The target is a MogA/MoaB family molybdenum cofactor biosynthesis protein from Streptomycetaceae.

Target sequence: MTAPYTALVVTASNRASAGVYADRGGPLIAAALTELGFTVEGPRVVPDGDPVEQALRDGVEAGYDVVVTTGGTGISPTDRTPEATRSVLDREIPGIAEAIRAEGLAGVPTAALSRGVAGLAGTTLIVNLPGSTGGVRDGLAVLGRLLVHAVDQIRGGDHPGPSPRTQSGRTSGSMS

Starting binder sequence: DEDEDEEDLKITNVDIERDKKGNILYVIVYLPNGRFIIFLYLDPDRVVVAVRNKDGSYDGKTYTVEELEELLQ

Folding the sequences together gives this model.
Amino acid sequence: MTAPYTALVVTASNRASAGVYADRGGPLIAAALTELGFTVEGPRVVPDGDPVEQALRDGVEAGYDVVVTTGGTGISPTDRTPEATRSVLDREIPGIAEAIRAEGLAGVPTAALSRGVAGLAGTTLIVNLPGSTGGVRDGLAVLGRLLVHAVDQIRGGDHPGPSPRTQSGRTSGSMS
Amino acid sequence: DEDEDEEDLKITNVDIERDKKGNILYVIVYLPNGRFIIFLYLDPDRVVVAVRNKDGSYDGKTYTVEELEELLQ
Repeated sequence: MTAPYTALVVTASNRASAGVYADRGGPLIAAALTELGFTVEGPRVVPDGDPVEQALRDGVEAGYDVVVTTGGTGISPTDRTPEATRSVLDREIPGIAEAIRAEGLAGVPTAALSRGVAGLAGTTLIVNLPGSTGGVRDGLAVLGRLLVHAVDQIRGGDHPGPSPRTQSGRTSGSMS
Repeated sequence: DEDEDEEDLKITNVDIERDKKGNILYVIVYLPNGRFIIFLYLDPDRVVVAVRNKDGSYDGKTYTVEELEELLQ
């Protein structure tokens, strides 16, 4: 059992960021991540599109173990969270997004319209959740079963690797 | 935090969502300065109560519904 991991919650919504209505998805995610033992920051509420990409890059640079987004994953023209996320990821983990859609499909067929993705940017795990509160709850059910284990694995619980401070993998790896 | 004047405790909004049978799924009680209290029902018997503090930090604990009802009397 490791010390508390850190998490950032990002809400992608033009209307919530403009103050038109209160963000409901962000608080749900924050409560669930707190229950899982994370030290949580946010929700950070930003407009759809490029501001989401910037919030994700900021989160990776700050060294969060997890970033969870809500919103911008549907099929409307302003829904660009998956594209913003892919621009940041080094590797996708398709199984996480597939599990989230599968969880939602048990309740509603429209869960198939979610375009959310998940993956790694360095050592930061990024997961997109839908914007609806039902979609957020479906995603949190999935994350409750796997998130801590995934972060443990990323930190080298079963896969020790070179130190992040080693700089180059060519010749310096044999000196430690 | 340690600043507990009455203005910090005034409710500015409440969001409640229910399922089709009328059971509460969550309650969000909004407070000034970006604070809130959320009651997130994990299942019929368990609820996470989480508070976003003035400094942006979170405190949270899971209660049974019975435990929570006793605390609120």

All structures and binding outcomes here are computational predictions, and none has been measured.

## Round 1: L40I and R52Q

Binder L40 rests against target A32, and binder R52 hydrogen-bonds to the backbone of target G42. Swapping both greatly reduces predicted binding, and the starting design remains the parent. The model cannot place the variant reliably, so neither swap can be singled out.

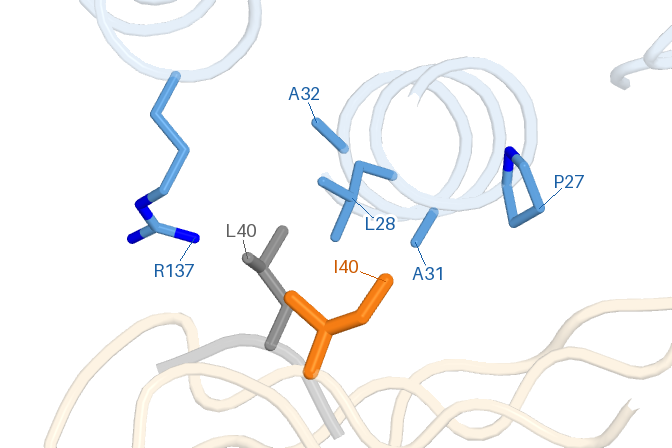
L40I near target A31 and A32, with the old side chain in gray, the new one in orange and target residues in blue. The close-ups each come from a single predicted structure, whose polar contacts are dashed; the text counts only contacts that most of the models share.

## Round 2: D15A

Binder D15, on the first strand, lies against target R24. With alanine here, the design is far more likely to bind, by the model, and becomes the parent. A15 still touches R24, and binder Y26 gains a hydrogen bond to that arginine. The aspartate formed no salt bridge, so removing it may spare the cost of partly burying a charge and let R24 settle against the binder.

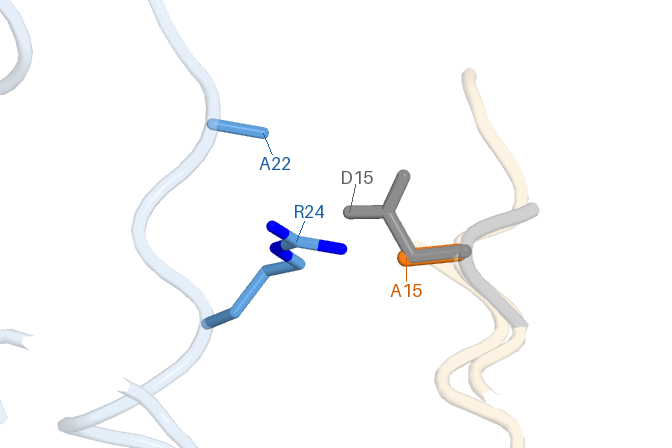
D15A beside target A22 and R24.

## Round 3: Y30F and R52Q

Binder Y30 contacts target A22 and hydrogen-bonds to the backbone of target D23, while binder R52 bonds to the backbone of target G42. Predicted binding is reduced, and the parent stays. Q52 preserves the G42 bond. F30 still meets A22 but lacks the hydroxyl to bond with D23, a plausible cost that cannot be separated from the loss of the arginine.

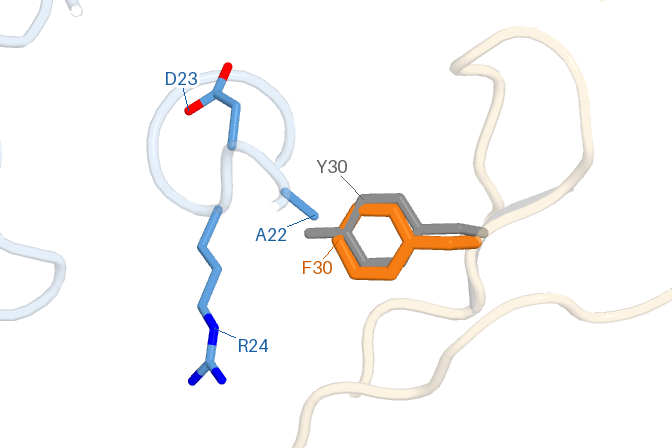
Y30F beside target A22, D23 and R24.

## Round 4: R52I

This swap alone replaces binder R52, the hydrogen-bond donor to target G42. Predicted binding falls sharply, so it is dropped. The binder adopts a different pose, with I52 against target R24 and P27. Isoleucine's side chain cannot donate a hydrogen bond, which suggests that a long polar residue here helps set the binder's position.

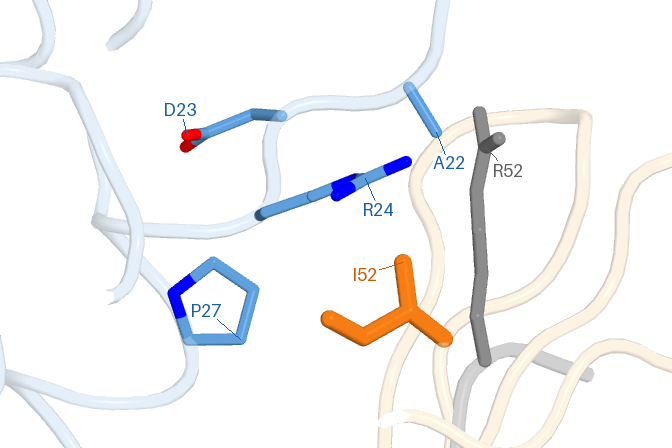
R52I near target A22, D23, R24 and P27, with the old binder laid onto the new pose.

## Round 5: F36Y and L42F

Binder F36 touches target P27 and P43, whereas binder L42 has no consistent partner. The model rates the variant much less likely to bind, and the parent is kept. Y36 retains only P27, and F42 reaches target A32. Binder L25 and Y41 gain backbone hydrogen bonds to target R137, and contact with target L28 passes from binder I38 to I28. These mixed changes do not explain so large a loss.

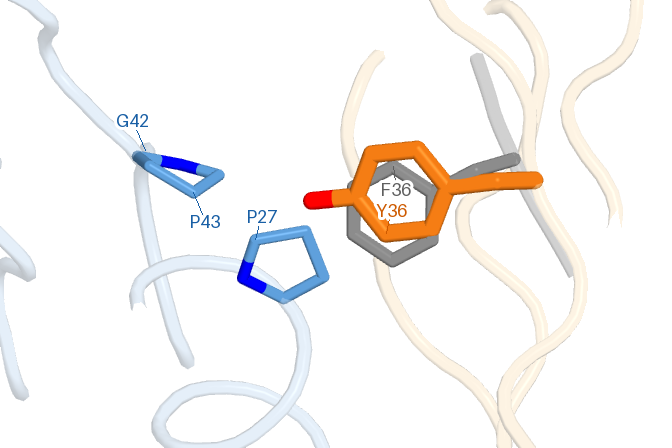
F36Y beside target P27, G42 and P43.

## Round 6: L40I and G60K

In the parent, binder L40 covers target A31 and A32, and binder G60 grazes target T34. Predicted binding is greatly reduced, and both swaps are discarded. No dependable complex emerges. As in round 1, isoleucine's branch near the backbone may fit the helix poorly, but the lysine could also be responsible.

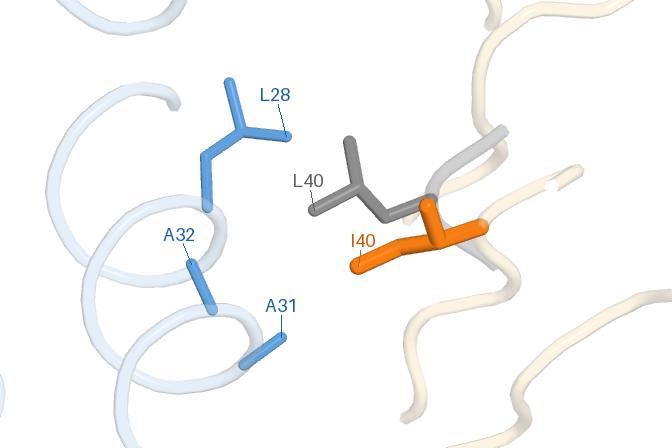
L40I near target L28, A31 and A32.

## Round 7: F36L and G56I

Binder F36 lies against target P27 and P43, and binder G56 is at the fringe of target V40. The pair leaves the design far less likely to bind, by the model, and is not kept. Its placement is too uncertain to assign contacts. A smaller side chain at 36 could loosen the fit, or replacing glycine could strain the binder's backbone.

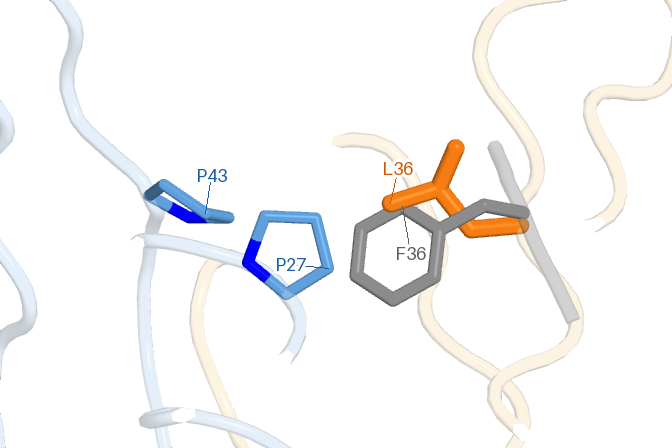
F36L near target P27 and P43, with the variant laid onto the earlier design's pose.

## Round 8: E17D and L25F

Binder E17 hydrogen-bonds to target T133, and binder L25 leans on target R137. Predicted binding is essentially unchanged, so the parent stands. The shorter D17 only brushes T133, while F25 spreads across target L28, T133 and R137. A loss and a gain may cancel, or neither may matter much.

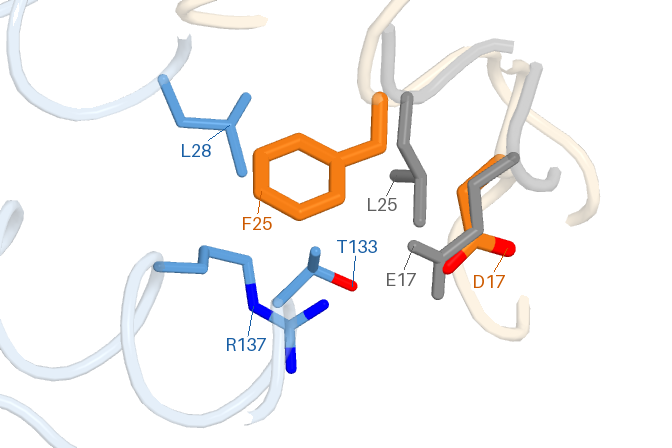
L25F and E17D beside target L28, T133 and R137.

## Round 9: L40E

Binder L40, seated on target A31 and A32, is now changed by itself. The result is a large reduction in predicted binding, and leucine is retained. The model finds no reliable arrangement for the complex. Two alanine methyl groups offer a carboxylate no polar partner, so this patch probably needs a nonpolar residue, and the isoleucine variants hint that shape matters too.

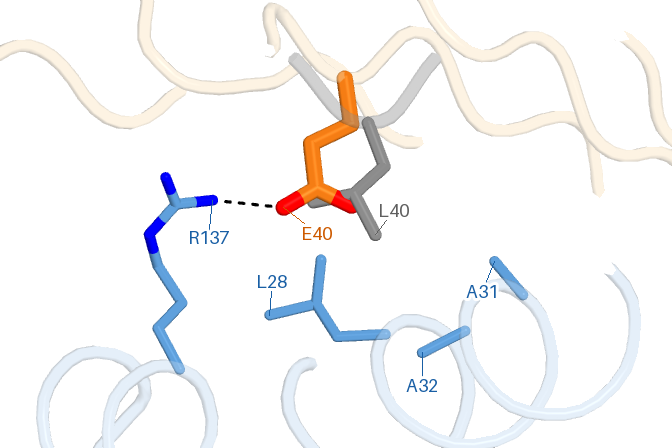
L40E near target L28, A31 and A32.

## Round 10: Y26A

Binder Y26 hydrogen-bonds to target R24 and lies across R24, L28 and T133. By the model, the alanine variant is much less likely to bind, and the parent is unchanged. A26 scarcely reaches target L28. Binder E17 gains a salt bridge to target R24, among other shifts, but these apparently cannot replace the broad surface of the ring.

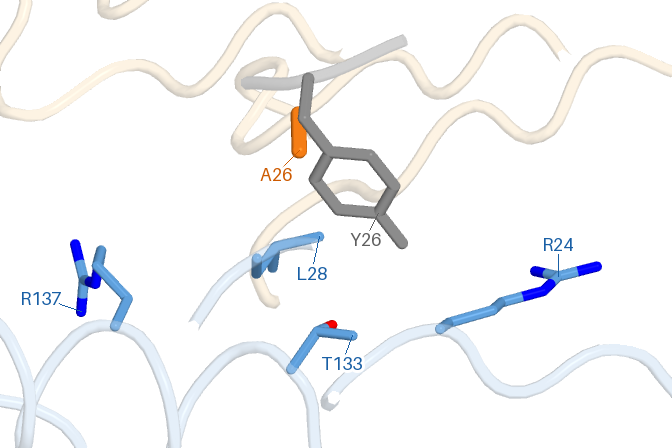
Y26A among target R24, L28, T133 and R137.

## Round 11: Y30F and F36M

Binder Y30 contacts target A22 and bonds to the D23 backbone, while binder F36 meets target P27 and P43. Predicted binding drops steeply, and the variant is set aside. F30 loses the D23 bond and M36 loses P43, although binder Y58 adds contact with target T34 and G42. Both Y30F variants fare worse, which points toward the hydroxyl without isolating it.

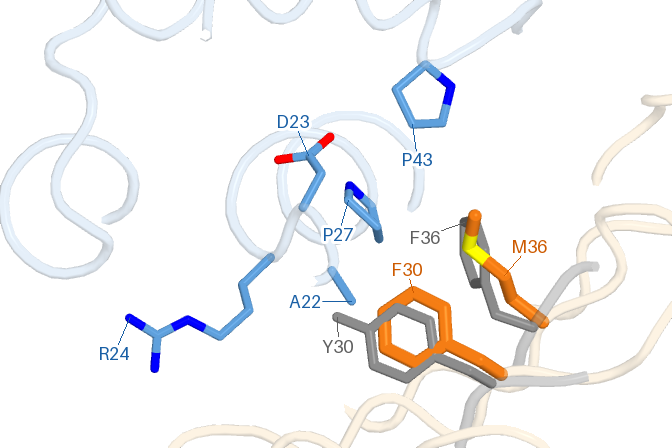
Y30F and F36M near target A22, D23, P27 and P43.

## Round 12: F36M and Y58W

Binder F36 again starts against target P27 and P43. Binder Y58 touches target A30 and V40 and hydrogen-bonds to the G42 backbone. Predicted binding is improved, and this variant becomes the parent.

M36 touches only P27. W58 keeps the tyrosine's partners and adds target P27 and T34. Binder I28 trades target P27 for L28, and binder I38 loses both. The larger indole plausibly covers more of the helix while still donating a hydrogen bond, though neither swap is tested alone. Methionine at 36 is evidently acceptable in this setting.

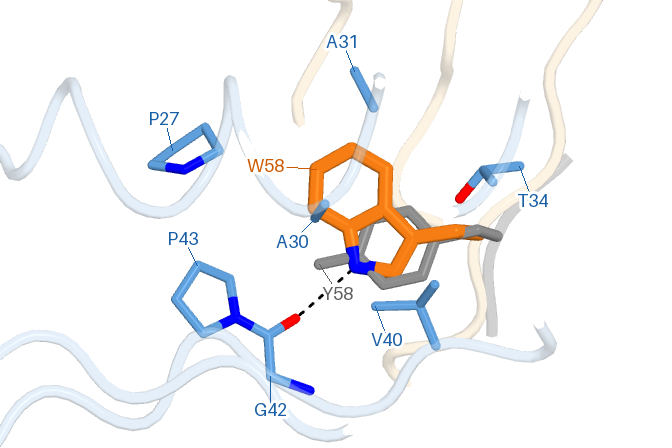
Y58W beside target P27, A30, T34, V40 and G42.

## Round 13: I28F and R52Q

Binder I28 sits against target R24 and L28, and binder R52 bonds to target G42. The model makes this variant far less likely to bind, so the parent stays. F28 keeps both partners, but Q52 now only skims target G42 and P43. Binder A15 loses target R24, and binder Y26 loses its R24 bond and T133 contact, while binder E17 moves in on both. The ring may crowd its neighbors, and glutamine may be a less secure donor than arginine.

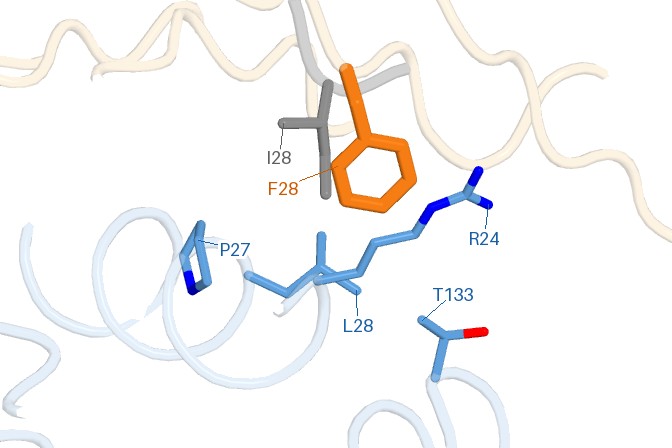
I28F among target R24, P27, L28 and T133.

## Round 14: L25Y and I28Y

Binder L25 touches target R137 and bonds to it through the backbone, while binder I28 meets target R24 and L28. Two tyrosines here greatly reduce predicted binding and are not carried forward. The binding mode is unresolved. Since a ring at 25 was tolerated in round 8, crowding at 28 is the likelier cause.

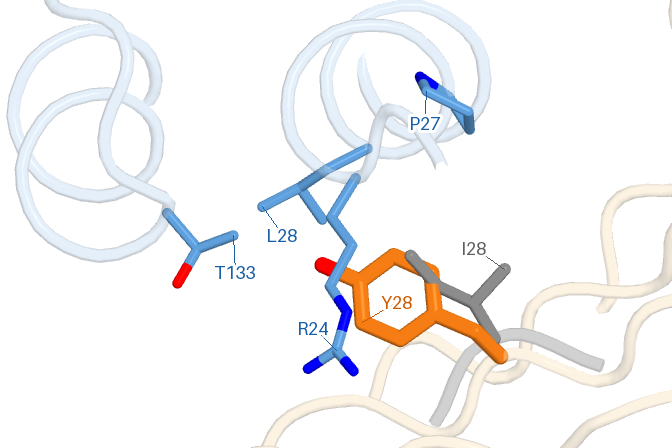
I28Y near target R24, P27 and L28.

## Round 15: I28Y and Y41F

The swap at binder I28, next to target R24 and L28, is now paired with one at binder Y41, whose backbone bonds to target R137. Predicted binding is again much reduced, and the parent is retained. No trustworthy complex is obtained. Phenylalanine preserves the backbone groups at 41, so suspicion falls on the ring at 28, although it never appears alone.

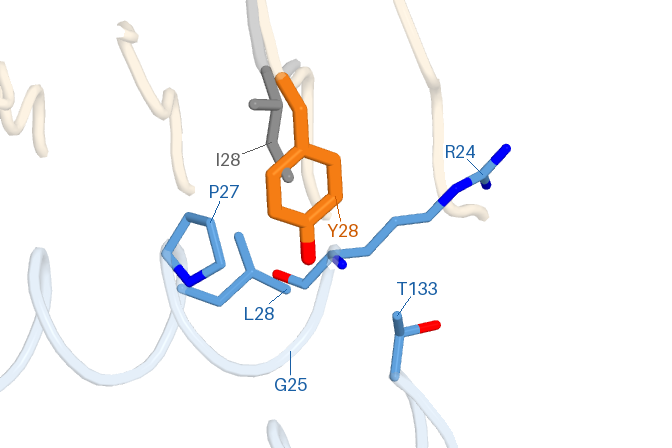
I28Y near target R24, P27 and L28, with the variant laid onto the earlier design's pose.

## Round 16: E17K

This swap reverses the charge of binder E17, which hydrogen-bonds to target T133. Predicted binding is about the same, and the parent is kept. K17 has no lasting target contact, and binder Y26 switches its hydrogen bond from target R24 to T133. Position 17 therefore seems permissive, and Y26 may matter more for its ring than for a particular bond.

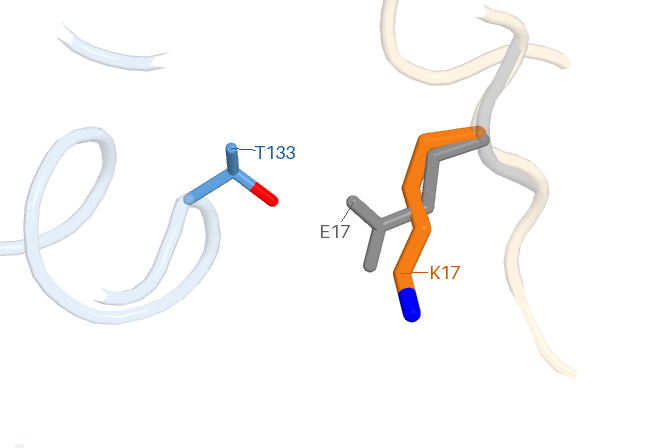
E17K beside target T133.

## Round 17: D59G

Binder D59 makes only glancing contact with target T34. Glycine leaves predicted binding effectively unchanged and is not adopted. G59 is just as marginal to T34, suggesting that this side chain contributes little.

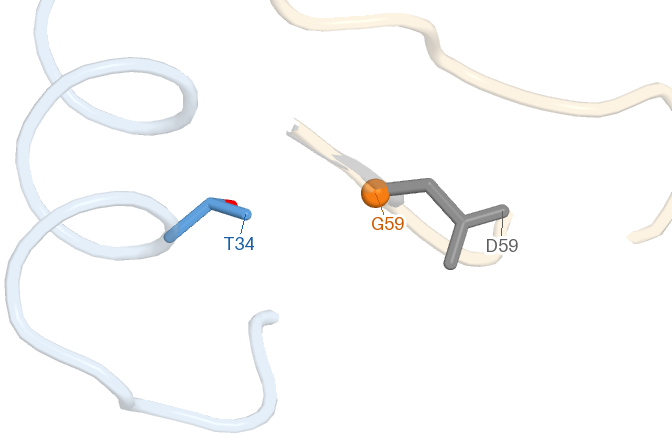
D59G beside target T34.

## The resulting design

The best design is the round 12 variant, carrying D15A, F36M and Y58W. By the model, it is far more likely to bind than the start, and its interface is predicted with confidence.

Final binder sequence: DEDEDEEDLKITNVAIERDKKGNILYVIVYLPNGRMIIFLYLDPDRVVVAVRNKDGSWDGKTYTVEELEELLQ

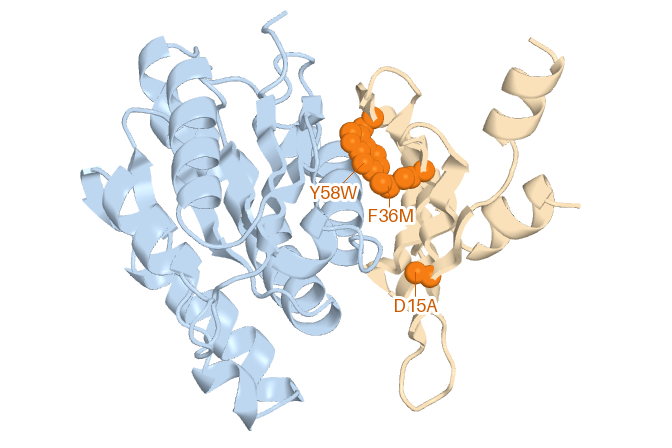
The whole final complex, with the target in pale blue, the binder in pale orange and side chains that differ from the start as orange spheres.

## What the target favors

The predictions favor a largely nonpolar sheet laid over the target helix that carries R24 through E35. On the binder, they favor a small, uncharged A15 beside target R24, aromatic Y26 over target L28 and T133, compact I28 beside it, and L40 against the helix near target A32. Binder W58 with M36 is the preferred pairing around target P27, A30, T34 and V40. At the edges, they favor side chains that can hydrogen-bond to exposed target backbone: binder Y30 to D23, and binder R52 and W58 to G42.

Binder positions 17 and 59 appear tolerant. Single swaps argue against aspartate at 15, alanine at 26, glutamate at 40 and isoleucine at 52. With less certainty, paired swaps argue against rings at 28, phenylalanine at 30, isoleucine at 40 and glutamine at 52.